Scientist: The target is a WYL domain-containing protein from Sinobaca, possibly just one domain of it.

Target sequence: MEGILERAMEEQAPVQLVYESKSGITQRTITIYKNDTERIIAYCHSKKAVRSFRKRCILAVQPIKKRYPAVI

Starting minibinder, 91 residues: SLRRKFRRVARLVERYFNRIYRILKRNGFSQAKLNFYIGAMRGIADPESKEDALDLVSALREGLEAYPGFSRRDWGVFNDFFDEFDRIMNQ

Co-folded model of the target and the binder:
Amino acid sequence: MEGILERAMEEQAPVQLVYESKSGITQRTITIYKNDTERIIAYCHSKKAVRSFRKRCILAVQPIKKRYPAVI
Amino acid sequence: SLRRKFRRVARLVERYFNRIYRILKRNGFSQAKLNFYIGAMRGIADPESKEDALDLVSALREGLEAYPGFSRRDWGVFNDFFDEFDRIMNQ
């Protein structure tokens, strides 16, 4: 997980994040601004806002695959 | 209640958004930097938890402190915002 977070931040590449909060489990597309020991600061694309994500609450992180054009 | 505090913080952000944005623009911040501050202020206005709100305000303060070019008057505006945020959250 840490290697994925660090590479995504360095590349400014969006990732999908599965995150558990008090309101439940969500999947979010984020771009990471800061990767600290206990949390990341990231832009949440669906909210169009910067959020803090606590690493202990991250269930999964996955790089986003390129979307292929429908004709190919 | 925490919900009431979040509503007051949202109104606080609304009152300071254009003032802070203008200061950043006058100092020649790139669009990429502006997007961070815009996104951070939007996050503070609609936080998902108390920890989220505190972390975002800390990130905003750190970003402003990293730039040496703000005037005393600019810092007056920033500190008024931060002081009121702290007042709301510590009630």
């Amino acid at each position: 997980m840490e290697g994925i977070l660090e590479r995504a931040m360095e590349e400014q590449a969006p990732v999908q994040l599965v995150y558990e909060s008090k309101s439940g489990i969500t999947q979010r597309t984020i771009t990471i601004y800061k990767n600290d020991t206990e949390r990341i600061i990231a832009y949440c694309h669906s909210k169009k806002a910067v959020r803090s994500f606590r690493k202990r609450c991250i269930l999964a992180v996955q790089p986003i695959k390129k979307r292929y054009p429908a004709v190919i | 209640s925490l919900r009431r505090k979040f509503r007051r913080v949202a109104r606080l952000v609304e009152r300071y958004f254009n003032r802070i944005y203008r200061i950043l623009k006058r100092n020649g911040f790139s669009q990429a930097k502006l997007n961070f501050y815009i996104g951070a202020m939007r996050g503070i206005a609609d936080p998902e938890s108390k920890e989220d709100a505190l972390d975002l305000v800390s990130a905003l303060r750190e970003g402003l402190e990293a730039y040496p070019g703000f005037s005393r008057r600019d810092w007056g505006v920033f500190n008024d915002f931060f002081d009121e945020f702290d007042r709301i959250m510590n009630q």

Where is the site?

Colleague: Mostly on the target's strands, where basic residues such as K34, R39, R51 and R54 mingle with Y33, V50 and S52. The binder presents its second and third helices and the loop between them. All structures and outcomes here are computed, not measured.

Scientist: The first round changes the binder from A to V at position 40 and D to E at position 52. What happens?

Colleague: The pair outperforms the start in silico and becomes the parent sequence, the base for further changes. In helix 2, V40 sits more snugly against target V50. In helix 3, E52 keeps the hydrogen bond to target S52's backbone and adds packing and a salt bridge with target R51, plausibly through its longer reach.

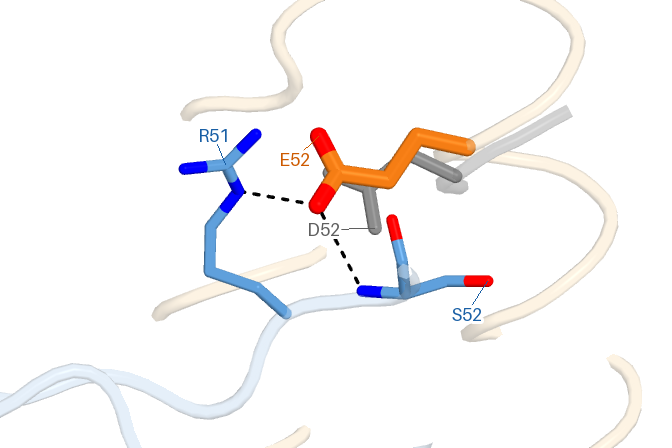
D to E at position 52 beside target R51 and S52, with the old side chain gray, the new orange and the target blue. These views use one predicted model apiece and draw its polar contacts as dashes; the text follows the consensus of the predictions, so the two can differ.

Scientist: What about E to M at position 52 with D to W at position 55?

Colleague: The modelled interaction gets much weaker, so the parent sequence stays. No reliable placement emerges for the binder. These helix 3 acids paired with target R51 and R54, and neutral side chains cannot replace those salt bridges.

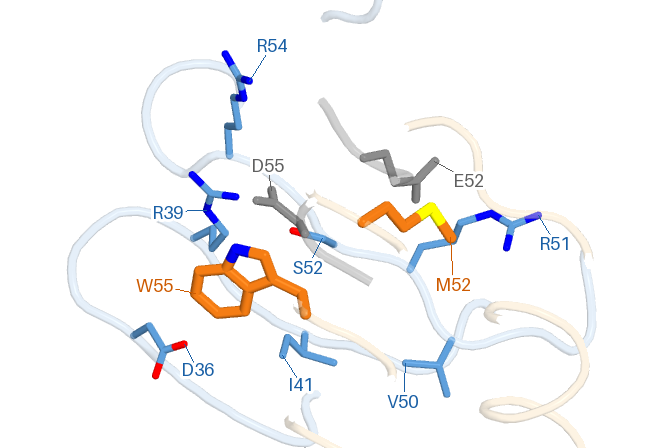
D to W at position 55 and E to M at position 52, near target R39, R51, S52 and R54.

Scientist: And F to W at position 36 with E to L at position 62?

Colleague: That is computed to be strongly unfavorable and is dropped. In helix 2, W36 rests against target Y33 as phenylalanine did. In helix 3, leucine loses the salt bridge to target K34, and the binder's D55 also lets go of target R54.

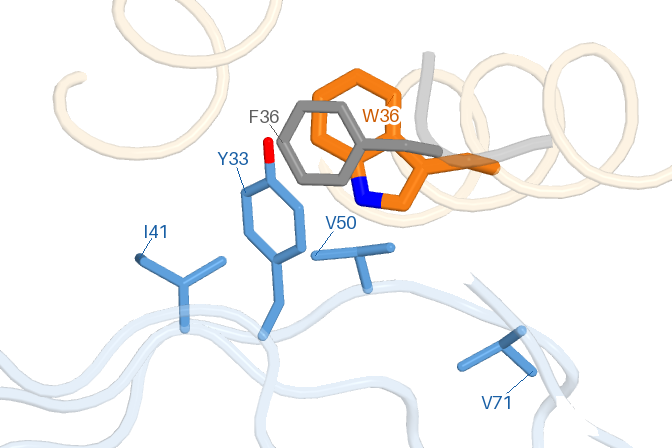
F to W at position 36, near target Y33, I41, V50 and V71.

Scientist: Suppose we take R to I at position 42 and D to Y at position 46.

Colleague: It underperforms badly in silico and is set aside. Helix 2 still touches target A49 through isoleucine. The loop's D46, however, held target K47 by packing, a backbone hydrogen bond and a salt bridge, while tyrosine finds no lasting partner.

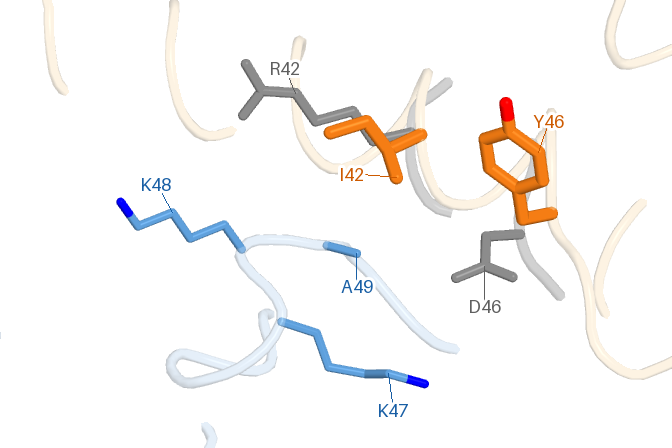
R to I at position 42 and D to Y at position 46, near target K47, K48 and A49.

Scientist: How about D to E at position 46 and E to Y at position 62?

Colleague: The modelled interaction gets weaker, and neither change is kept. E46 retains the charge but loses target K47, and Y62 gives up the salt bridge to target K34. Either loss could matter.

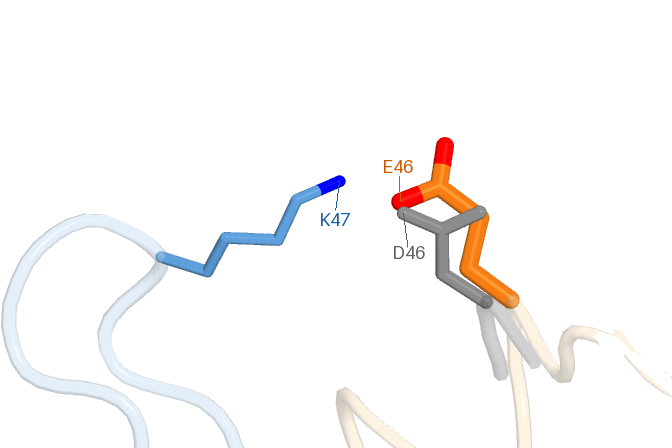
D to E at position 46, near target K47.

Scientist: What comes of A to K at position 10 and V to A at position 40?

Colleague: This is computed to be favorable, giving a new parent sequence. The contacts don't explain why. Position 10, in helix 1, has no stable target contact either way, alanine meets target V50 as valine did, and the binder's D46 loses its salt bridge to target K47. Valine is evidently dispensable.

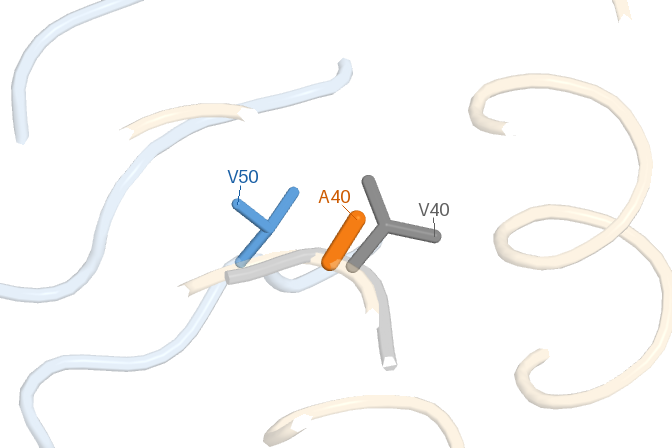
V to A at position 40, beside target V50.

Scientist: Then R to A at position 42 with G to M at position 43?

Colleague: The pair falls far short in silico and is discarded, with the binder's position left uncertain. R42 hydrogen-bonded to target K48's backbone and lay against target A49. G43 only grazed target A49 and V50, but methionine may need more room than helix 2 has there.

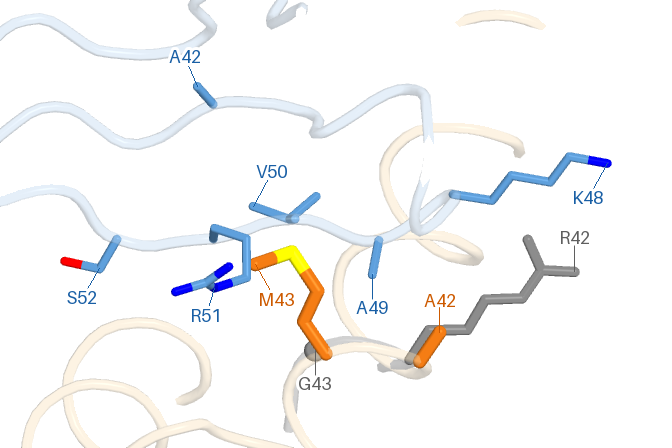
G to M at position 43 and R to A at position 42, overlaid on the parent sequence's pose near target K48, A49, V50 and R51.

Scientist: What do E to I at position 48 and E to D at position 52 do?

Colleague: They make the modelled interaction much weaker, so the parent sequence stands. Both glutamates formed salt bridges with target R51. In the loop, I48 merely leans on that arginine, while D52 keeps only its hydrogen bond to target S52's backbone.

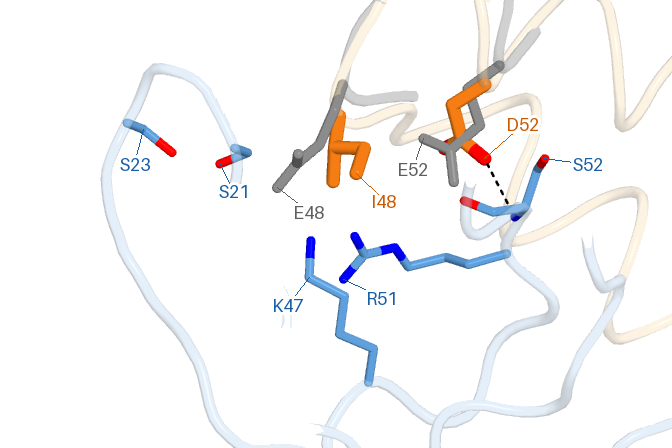
E to D at position 52 and E to I at position 48, near target R51 and S52.

Scientist: And E to N at position 51 with E to D at position 62?

Colleague: The result is about level in silico, and the parent sequence is retained. Position 51, in helix 3, only brushes target R54 with either residue. D62 preserves the salt bridge to target K34, suggesting that charge matters more than length there.

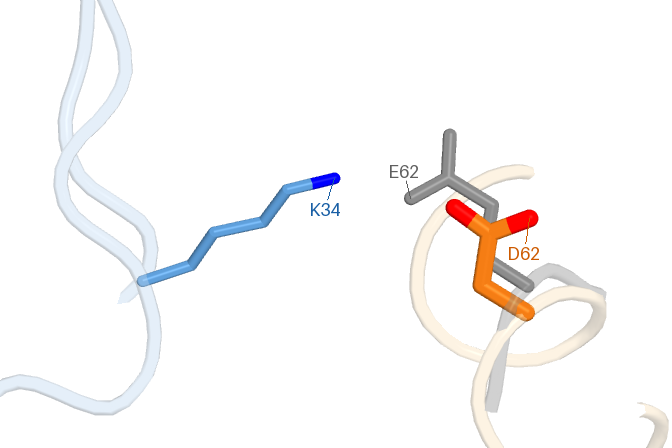
E to D at position 62, beside target K34.

Scientist: How does E to T at position 48 fare with D to L at position 55?

Colleague: It is computed to be unfavorable and goes no further. Threonine loses target R51. Leucine still touches target R39 but cannot reproduce aspartate's salt bridge to it or the hydrogen bond to target S52. Contacts gained elsewhere apparently don't compensate.

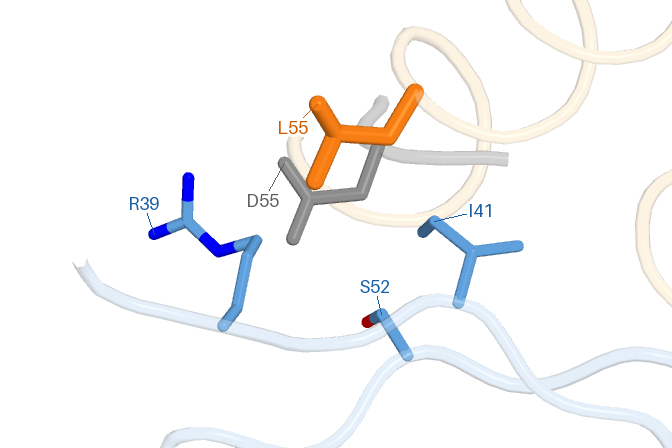
D to L at position 55, near target R39, I41 and S52.

Scientist: What about E to Q at position 52 and L to K at position 56?

Colleague: The modelled interaction weakens sharply, so both are dropped. The prediction settles on no dependable arrangement. Glutamine lacks the charge for target R51. L56, in helix 3, nestled against target V50 and R51, where lysine would probably bring unwelcome positive charge.

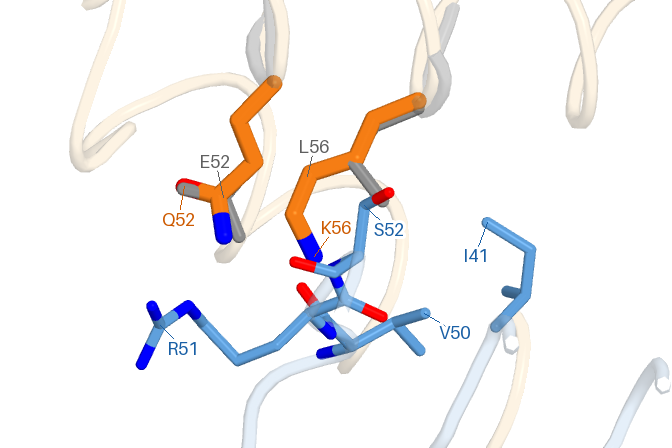
L to K at position 56 and E to Q at position 52, overlaid on the parent sequence's pose near target V50, R51 and S52.

Scientist: Consider F to Q at position 36 and E to K at position 62.

Colleague: That underperforms in silico and isn't adopted. Glutamine still meets target Y33, though without an aromatic ring. K62 hardly reaches target K34, replacing a salt bridge with like charges that would be expected to repel.

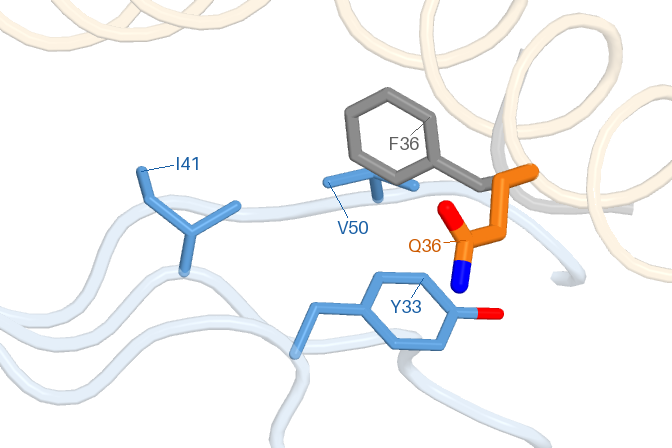
F to Q at position 36, near target Y33, I41 and V50.

Scientist: And A to R at position 40 with D to Y at position 55?

Colleague: The combination is computed to be highly unfavorable, leaving the parent sequence in place. R40 keeps target V50 and adds a hydrogen bond to target Y33. Y55 hydrogen-bonds to target D36 and touches target R39 and I41, but aspartate's salt bridge is gone. The binder's E52 and L56 also stop packing against target R51, so the added bulk may shift helix 3.

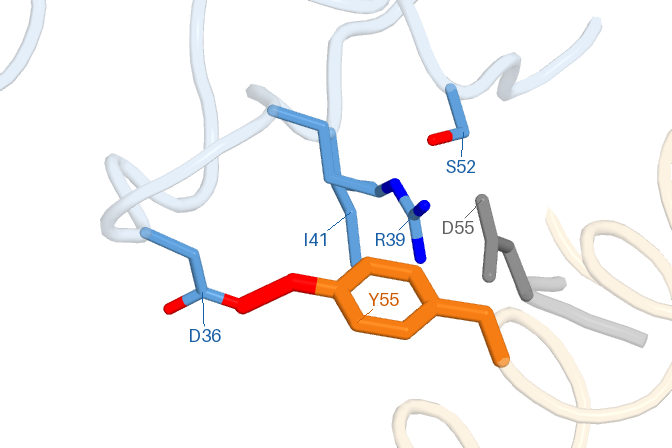
D to Y at position 55, near target D36, R39, I41 and S52.

Scientist: What follows from E to I at position 51 and L to M at position 56?

Colleague: A much weaker modelled interaction, so neither is carried forward. Local contacts explain little: position 51 still skims target R54, and methionine keeps target V50 and R51 while adding S52. Elsewhere, the binder's A40 loses target V50 and its D55 loses the salt bridge to target R39, perhaps reflecting a disturbed fit.

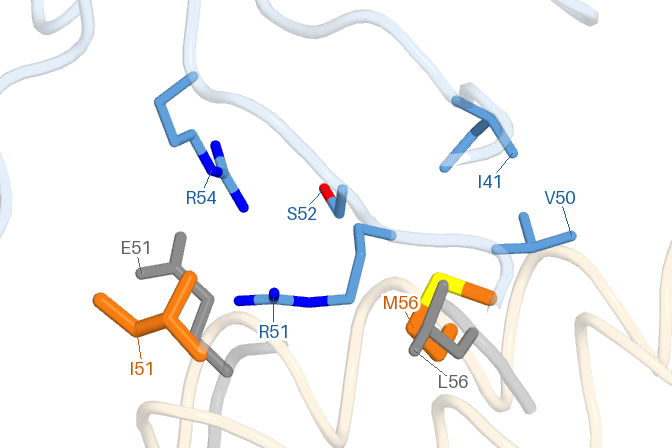
L to M at position 56 and E to I at position 51, near target V50, R51, S52 and R54.

Scientist: How about E to D at position 52 and L to Y at position 54?

Colleague: It underperforms by a wide margin in silico and is rejected. Position 54, in helix 3, has no persistent target contact with either residue. D52 again holds target S52's backbone but misses target R51, consistent with its being too short, though tyrosine could also disturb the binder itself.

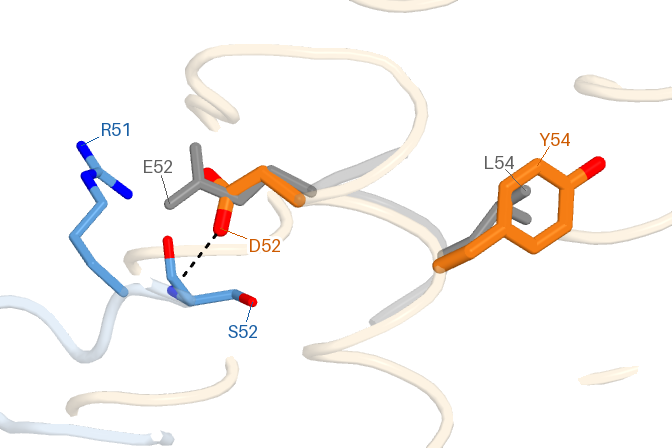
E to D at position 52 and L to Y at position 54, near target R51 and S52.

Scientist: And D to E at position 46 with E to W at position 48?

Colleague: The modelled interaction gets stronger, and this becomes the parent sequence. Tryptophan trades the salt bridge to target R51 for packing across target Y19, R28, R51 and F53. Its broad ring plausibly suits these aromatic and arginine side chains, covering a patch that isoleucine and threonine could not. Position 46, previously without a firm contact, gains a backbone hydrogen bond to target R51, so the credit can't be assigned to either change alone.

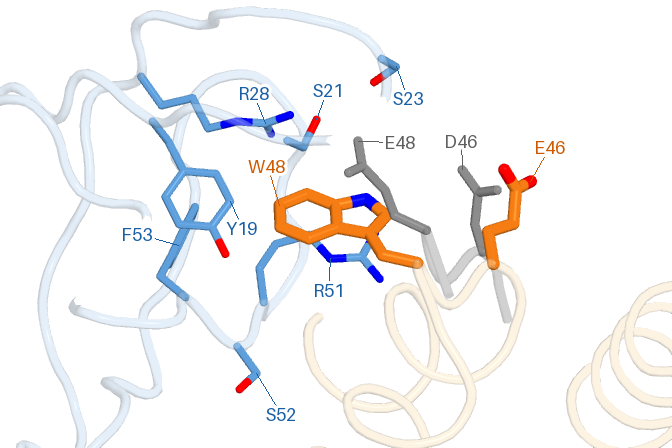
E to W at position 48 and D to E at position 46, near target Y19, R28, R51 and F53.

Scientist: Which design is best overall?

Colleague: That one, which far outperforms the start in silico and has a confidently predicted interface. It carries K10, E46, W48 and E52.

Final sequence: SLRRKFRRVKRLVERYFNRIYRILKRNGFSQAKLNFYIGAMRGIAEPWSKEEALDLVSALREGLEAYPGFSRRDWGVFNDFFDEFDRIMNQ

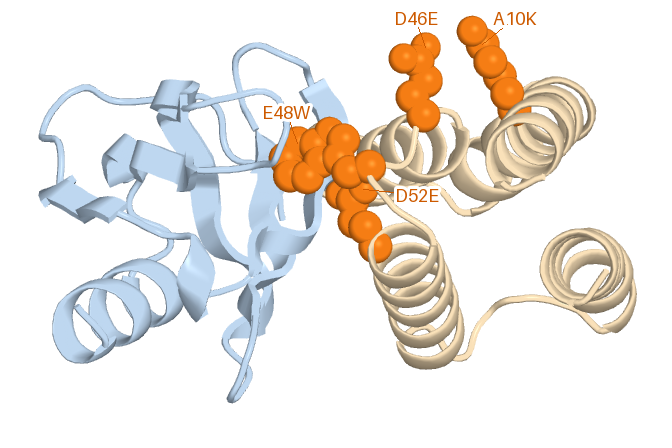
The final complex, with the target pale blue, the binder pale orange and side chains that differ from the start as orange spheres.

Scientist: So what does this target want from a binder?

Colleague: With changes always paired, individual preferences are inferences. The predictions favor acids along helix 3: glutamate at 52 for target R51, aspartate at 55 for target R39, S52 and R54, and either acid at 62 for target K34. They also favor leucine at 56 against target V50 and R51, and tryptophan at 48, alongside E46, over the patch around target Y19 and F53.

In helix 2, the best model keeps F36 on target Y33, R42 at target K48's backbone, and small residues at 39, 40 and 43 close to target V50 and R51. The binder's A32 and N35 meet the target's tail around V71.

The predictions argue against shortening E52, removing the negative charge at 52, 55 or 62, putting lysine or methionine at 56, and crowding 40 or 43 with long side chains.